# Recognizing the cysteine loop and flanking helices of TusA

A cysteine on an exposed loop was the landmark of this site on the sulfur carrier protein TusA from Pseudomonas paraeruginosa. Beside it, helices presented a mixture of hydrophobic and charged side chains to a 70-residue minibinder.

Target sequence: MTHPVDAILDATGLNCPEPVMMLHNKVRDLAPGGLLKVIATDPSTRRDIPKFCVFLGHELVEQQEEAGTYLYWIRKKAD

Starting binder: GNPSSAESEAELREILHLLIDILYENNGDRVSLRSALRIARRFARSYGSAFEGDLERFVERRVRELKAAR

Here is the predicted structure of the unmutated complex.
């Protein structure tokens, strides 16, 4: 939870598939190796965001849950 | 540098494949082909004209594959 991040995506209140769609668009704007913090409330993201990282080759650095909020730290793959 | 048209289409196919999969995993019987197409079309627009294949056929094939796997 103490990672310095390059960007934050607020996906709270959004449901499948919106968090993953926004995540992809936000990651496209990052520099390679950039660190993104994602804040979500849809429990489906617990499965969907790790799948996103595996599919596209990004790194899921950390995943946490805080009272109905789900937090993800994703590092964009290096080119 | 900017991705080539071929690289953009390949990435679009991957993310669309993922999006259709998670739609069915999370919503099952409530996901219609029509809604899946609407989502796919909206997302493909963010890539401009990179997707040169028949998007509807691509989505239909994936939906059919997911239903057959049940």
């Amino acid at each position: 939870m103490t990672h310095p991040v390059d960007a934050i995506l607020d996906a709270t209140g959004l449901n499948c598939p919106e968090p993953v769609m926004m995540l992809h668009n936000k990651v496209r704007d990052l520099a390679p190796g950039g660190l993104l913090k994602v804040i979500a409330t849809d429990p489906s993201t617990r499965r969907d965001i790790p799948k996103f990282c595996v599919f596209l080759g990004h790194e899921l650095v950390e995943q946490q849950e805080e009272a109905g909020t789900y937090l993800y730290w994703i590092r964009k793959k290096a080119d | 540098g900017n991705p080539s048209s071929a690289e953009s289409e390949a990435e679009l196919r991957e993310i669309l494949h993922l999006l259709i999969d998670i739609l069915y995993e999370n919503n099952g019987d409530r996901v219609s082909l029509r809604s899946a197409l609407r989502i796919a079309r909206r997302f493909a627009r963010s890539y401009g004209s990179a997707f040169e294949g028949d998007l509807e056929r691509f989505v239909e094939r994936r939906v059919r594959e997911l239903k057959a796997a049940r």

All structures and outcomes here were computed, so every statement about binding is a prediction and none is a measurement.

The binder's first helix ran from the target's H24, F52 and F55 toward its C16 loop, while the second lay over the target's P17, E18, M21 and H24. Each candidate added script-chosen binder mutations to the working design, the best sequence up to that point.

## The aromatic patch and the cysteine loop

The first candidate was L18R/I39W. Binder L18 had rested against the target's K51, F52 and F55, and I39 against its P17 and M21. Predicted affinity decreased sharply, and no reliable bound arrangement emerged. Placing a charge among phenylalanines and beside a lysine was a plausible cause, although the tryptophan's share could not be separated.

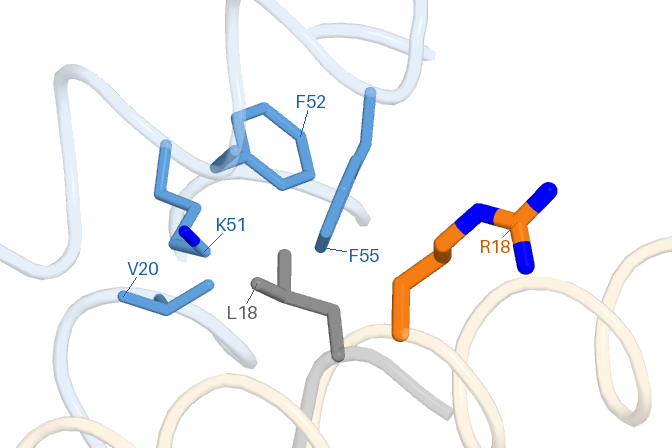
L18R is shown with the old side chain in gray, the new one in orange, and target V20, K51, F52 and F55 in blue. Dashes in these pictures mark polar contacts in a single prediction; the text counts only contacts that most of the models share.

I20L/N27Y changed an isoleucine with no lasting target contact and an asparagine that only grazed target C16. Predicted affinity increased, and this became the working design. Y27 lay against the cysteine and hydrogen-bonded to its backbone, while L20 stayed out of contact. The tyrosine probably supplied the gain by reaching farther across the loop, though it was not tested alone.

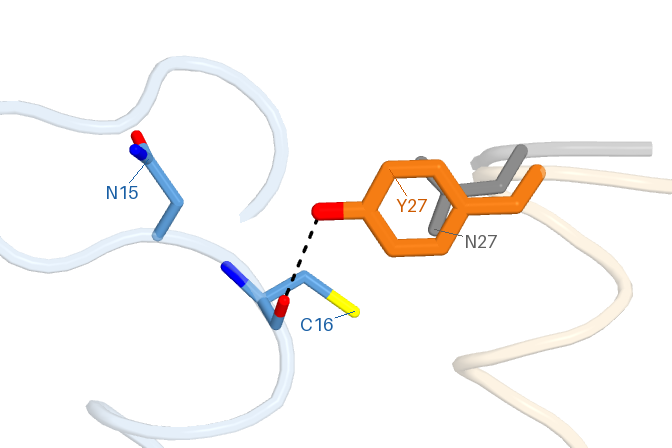
N27Y is shown beside target N15 and C16.

In I15M/L18F, the original isoleucine had touched target H24 and F52, and the leucine target K51, F52 and F55. Predicted affinity hardly moved, and neither mutation was kept. Both replacements retained those partners, and F18 also reached target V20. The patch seemed to accept these other hydrophobic shapes without rewarding them.

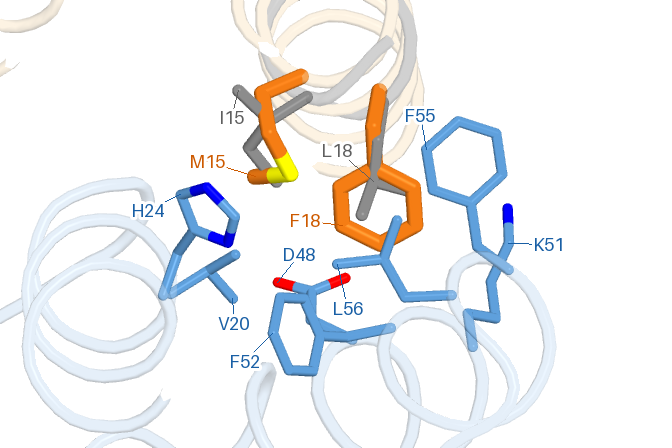
L18F and I15M are shown with target V20, H24, K51, F52 and F55.

## The central contacts and the charged rim

H17Y/I22L/I39Q altered three contacts: H17 with target F55, I22 with target C16, V20 and D48, and I39 with target P17 and M21. With predicted affinity about level, the working design stood. Y17 still met the phenylalanine, but L22 left the cysteine and Q39 the methionine. New hydrogen bonds, including one from binder N26 to target S44, may have offset these losses.

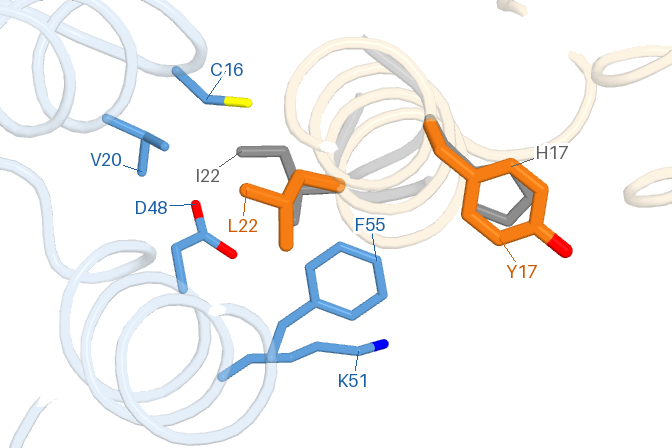
I22L and H17Y appear with target C16, V20, D48 and F55.

I22M/I39K replaced the same two isoleucines, one on target C16, V20 and D48, the other on target P17 and M21. Predicted affinity decreased. M22 lacked the cysteine contact and K39 the methionine contact, while binder L19 shifted from target V20 and M21 to P17. Poorer coverage of this hydrophobic center was a likely cost.

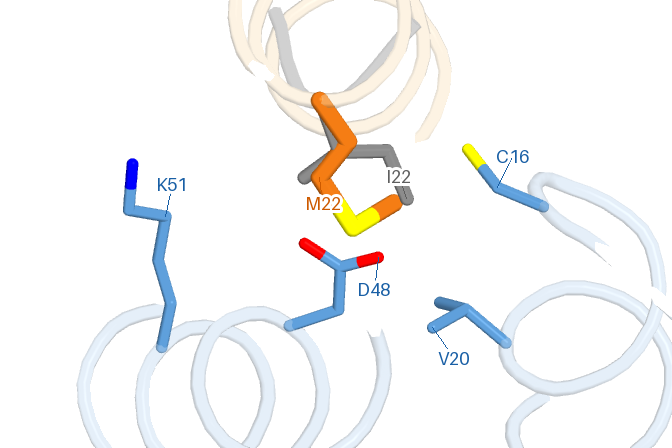
I22M appears with target C16, V20, D48 and K51.

Next came E25Y/N26K. Binder E25 had formed salt bridges with target R47 and K51, close to the like-charged D48. Binder N26 had touched target C16 and hydrogen-bonded to R47 and D48. The pair decreased predicted affinity. Y25 merely leaned on the arginine, while K26 kept the cysteine contact and found target D42 and S44. Its new salt bridge and hydrogen bond apparently did not replace the original polar network.

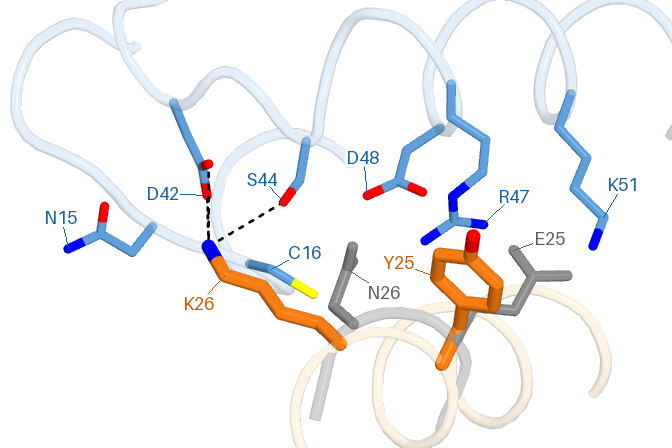
N26K and E25Y are drawn with target D42, S44, R47, D48 and K51.

E11L/I39V removed a glutamate hydrogen-bonded to target H24 and shortened the isoleucine on target P17 and M21. A decrease in predicted affinity followed. L11 only brushed target L56, and V39 reached the proline alone. Either the missing hydrogen bond or the reduced packing could have been responsible.

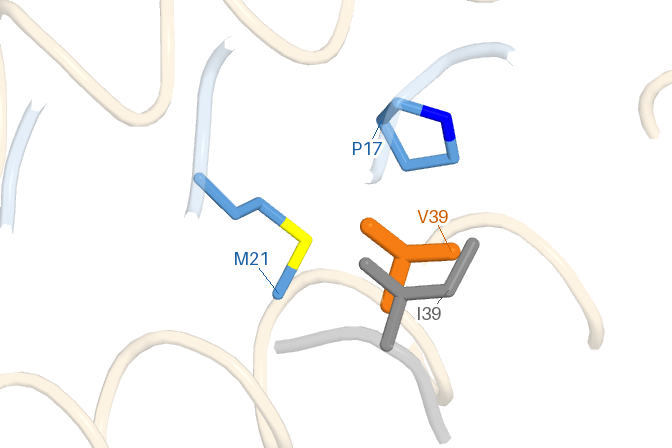
I39V is drawn beside target P17 and M21.

I15L/I22L moved a methyl branch in each of two side chains, the first on target H24 and F52, the second on target C16, V20 and D48. Predicted affinity decreased. L15 traded target F52 for L56, and L22 traded target C16 for K51. Since L22 had appeared earlier without a net penalty, suspicion fell on the fit at position 15.

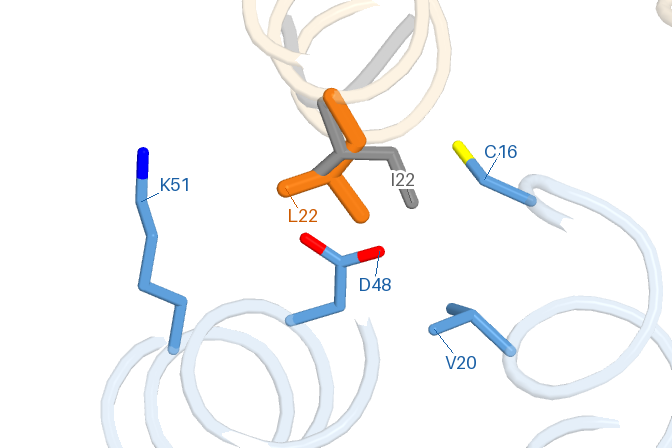
I22L is shown among target C16, V20, D48 and K51.

P3Q/I22L/D54A combined the same change at the isoleucine touching target C16, V20 and D48 with mutations of two loop residues outside the interface. Predicted affinity was essentially unchanged, and the candidate was set aside. The loop positions remained out of contact, and L22 kept the valine and aspartate. This suggested that leucine at 22 was roughly neutral.

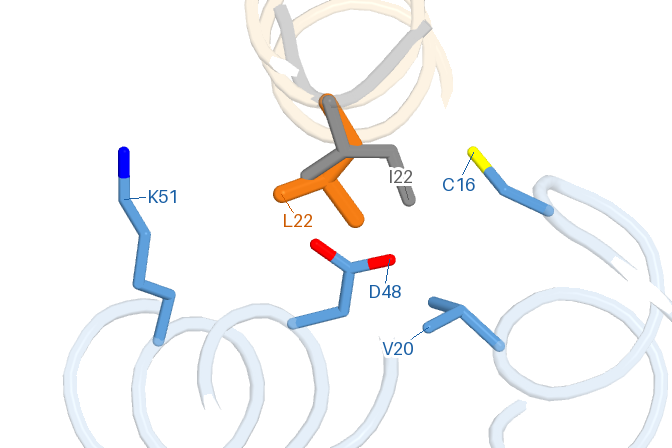
Target C16, V20, D48 and K51 are drawn around I22L.

## Around the target's proline and methionine

In S8E/I39F, the serine had no regular partner, whereas the isoleucine covered target P17 and M21. Predicted affinity decreased. E8 made no stable contact, and F39 covered the same pair. However, binder L19 lost target M21 and binder E25 lost its salt bridge to target K51, so small shifts elsewhere may have mattered.

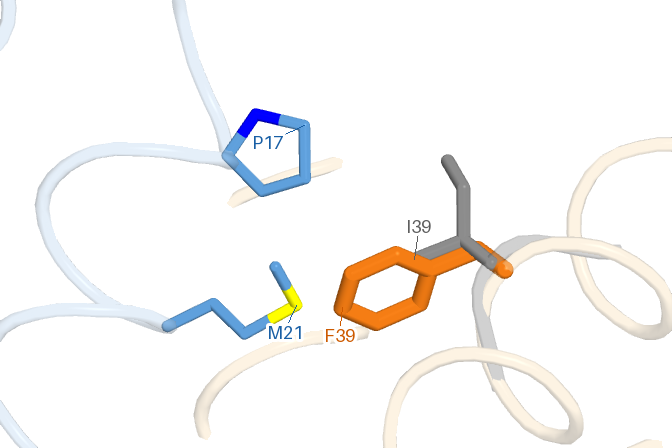
I39F appears beside target P17 and M21.

H17Y/I39K/L55A changed the histidine on target F55, the isoleucine on target P17 and M21, and a third-helix leucine outside the interface. The result was a decrease in predicted affinity. K39 kept both partners and added a salt bridge to target E18, but Y17 scarcely reached the phenylalanine. Binder N26 also lost its hydrogen bond to target D48, and Y27 its packing on target C16. These losses, or weaker support within the binder, perhaps outweighed the new charge pair.

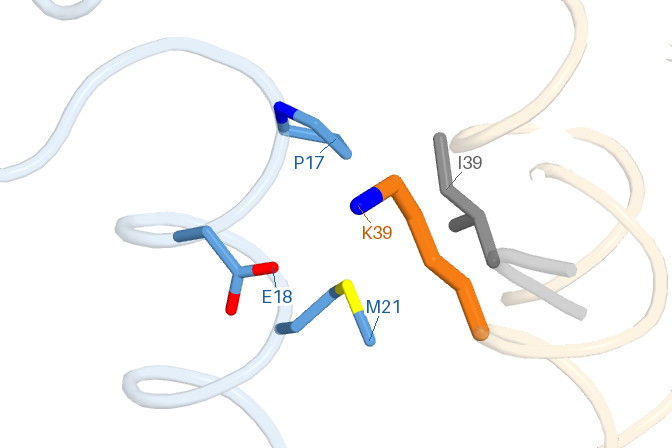
I39K is shown with target P17, E18 and M21.

I15L/I22L/L23M revisited the isoleucines on target H24 and F52 and on target C16, V20 and D48, and also replaced the leucine on target P17. Predicted affinity decreased. M23 held the proline, but L15 slid to target F55 and L56, and L22 retained only the aspartate. Binder L18 lost target K51 and F55 too. Leucine at 15 again seemed to unsettle the first helix's fit.

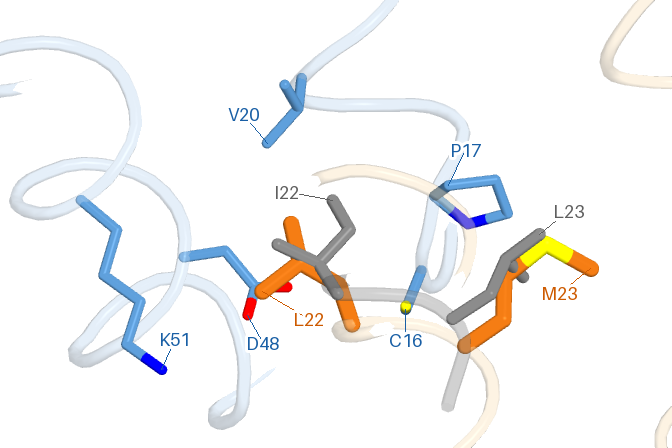
I22L and L23M are shown with target C16, P17, V20 and D48.

## The edges of the hydrophobic face

H17R/A40M replaced the histidine lying on target F55 and an alanine with no persistent target contact. Predicted affinity increased, and both mutations entered the working design. The contacts did not explain why: R17 only skimmed the phenylalanine, M40 found no steady partner on TusA, and binder I39 lost target P17.

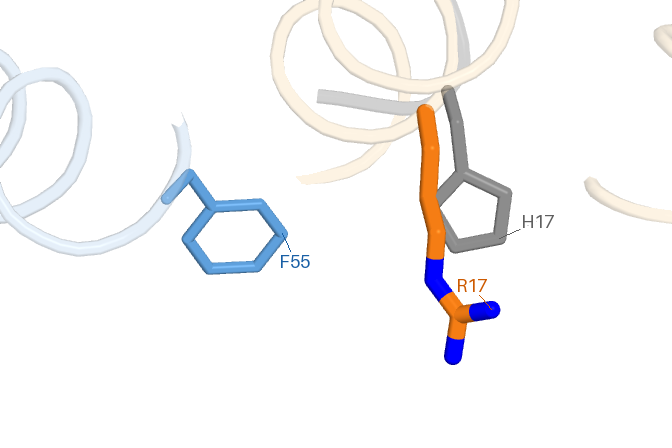
H17R is drawn next to target F55.

E25Y/I39W put aromatic rings in place of the glutamate paired with target R47 and K51 and the isoleucine on target M21. Predicted affinity stayed about the same, and so did the working design. Y25 lay along both basic side chains, and W39 spread over target P17, E18 and M21. Added packing may have balanced the lost salt bridges. Tolerance of these rings also pointed toward L18R and N26K as the likelier causes of the earlier decreases.

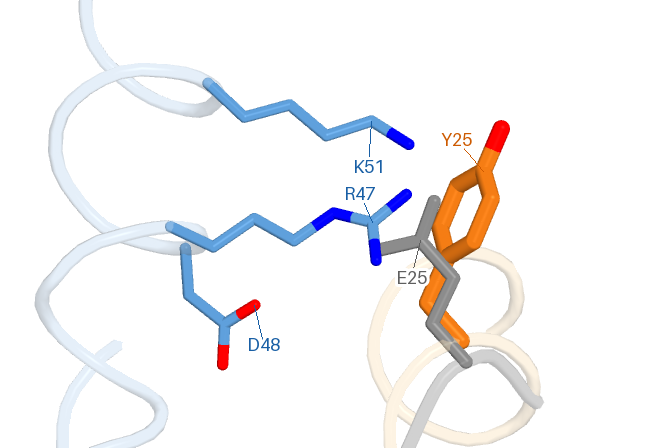
E25Y appears with target R47, D48 and K51.

R17W/L19I/F43I changed the arginine near target F55, the leucine on target V20 and M21, and the phenylalanine on target M21 and H24. There was little change in predicted affinity, and the mutations were not retained. I19 kept only the valine and I43 only the methionine. Compensation may have come from W17 settling on the target's phenylalanine and from a new salt bridge between binder D21 and target K51.

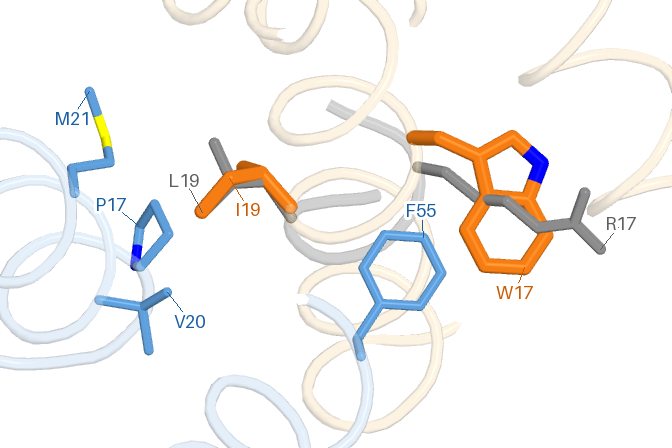
L19I and R17W appear with target P17, V20, M21 and F55.

In I22L/E25D/I39Q, binder I22 had touched target C16, V20 and D48, E25 had paired with target R47 and K51, and I39 had met target M21. Predicted affinity increased slightly, making this the working design. L22 kept the valine and aspartate, and Q39 rested on target P17. The shorter D25 preserved the lysine salt bridge and no longer sat close to target D48. Reduced repulsion was a reasonable explanation, although no candidate isolated it.

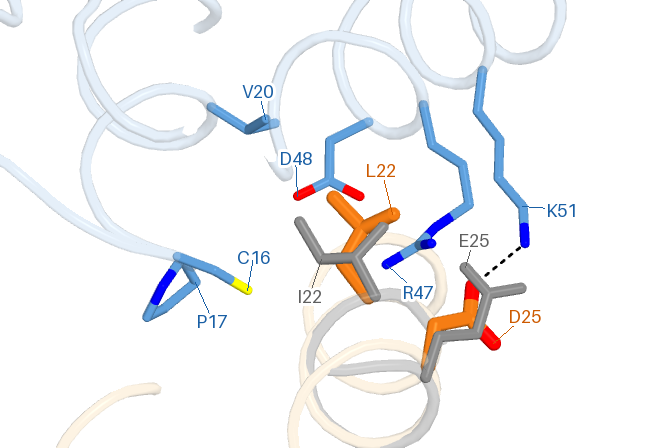
I22L and E25D are drawn with target C16, V20, R47, D48 and K51.

## From the central helix back to the loop

L23M/S46T exchanged the leucine on target P17 and a serine hydrogen-bonded to target N25. Predicted affinity held roughly steady, and the pair was not carried forward. M23 still covered the proline, while T46 made only glancing contact with the asparagine. The serine's hydrogen bond therefore appeared dispensable in this combination.

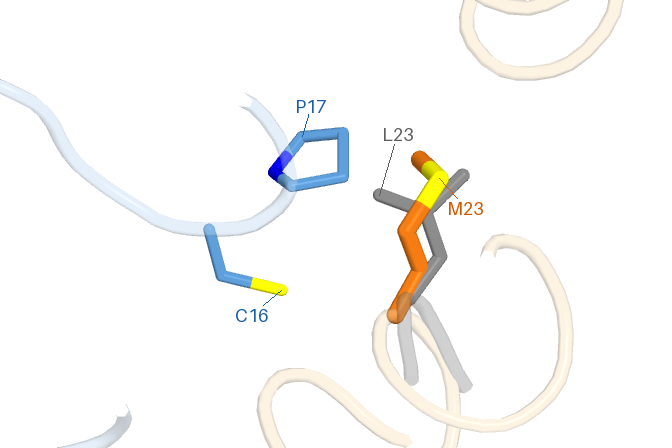
L23M is shown beside target C16 and P17.

L19I/F43I again replaced the leucine on target V20 and M21 and the phenylalanine on target M21 and H24, now with binder R17 in place. Predicted affinity decreased greatly. I19 exchanged the methionine for target P17, I43 lost the histidine, and binder Q39 left the proline. The isoleucines probably covered this surface less well. Their earlier tolerance might have depended on W17 or on the different residues then at 22, 25 and 39.

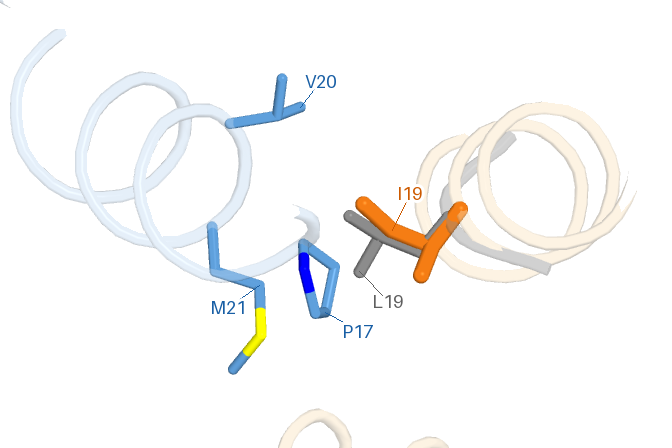
L19I is drawn with target P17, V20 and M21.

L23V/D25W/N26S altered the leucine on target P17, the aspartate paired with target K51, and the asparagine that touched target C16 and hydrogen-bonded to S44, R47 and D48. The decrease in predicted affinity was large. V23 still met the proline, but W25 gave up the salt bridge for a faint contact with the arginine. S26 kept its partners except target D48, and binder R42 lost its salt bridge to target E18. Together, these polar losses offered a likely explanation.

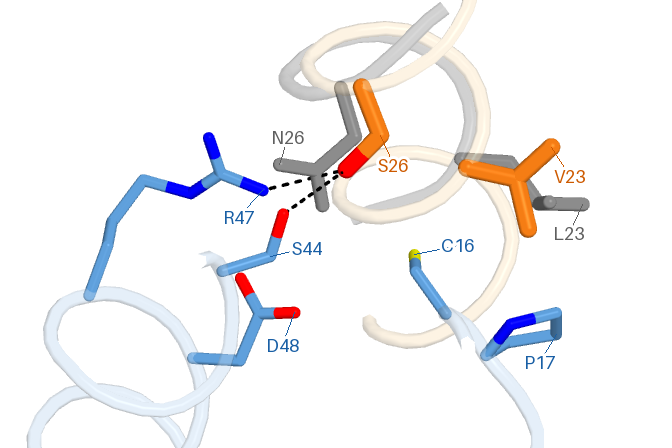
N26S and L23V appear with target C16, P17, S44, R47 and D48.

## The whole interface

The best design overall carried H17R/I20L/I22L/E25D/N27Y/I39Q/A40M. Its predicted affinity was far above that of the starting binder, and its interface was modeled with moderate confidence.

Final binder: GNPSSAESEAELREILRLLLDLLYDNYGDRVSLRSALRQMRRFARSYGSAFEGDLERFVERRVRELKAAR

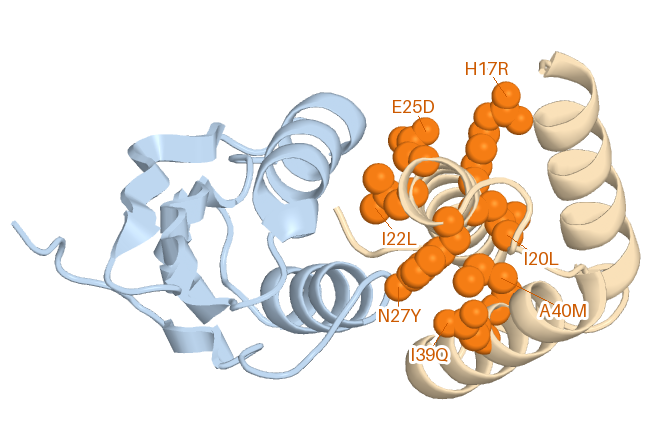
The final complex is shown with the target in pale blue, the binder in pale orange, and side chains that differ from the start as orange spheres.

The predictions favored a hydrophobic stripe of binder I15, L18, L19, L22 and L23, running from the target's F52 and F55 across V20 and M21 to P17, with binder F43 covering target M21 and H24. Methionine at 15 or 23, phenylalanine at 18 and isoleucine at 22 were also accepted. At the cysteine loop, they favored a tyrosine at 27 that could both pack and bond to the backbone. Along the charged rim, they favored an asparagine at 26 linking target S44, R47 and D48, beside a short acid at 25 facing target K51. Binder R42 supplied a salt bridge to target E18, while R17 and M40 were favored together for no evident reason.

The combinations to avoid, by the same predictions, included those with arginine at 18, leucine at 15, or lysine or serine at 26. Paired isoleucines at 19 and 43 were risky. Position 39 followed no simple rule of size or polarity: glutamine was tolerated, whereas both candidates with lysine lost predicted affinity, even when it formed a salt bridge. Because mutations always came in groups, each of these preferences remained an inference tied to the surrounding sequence.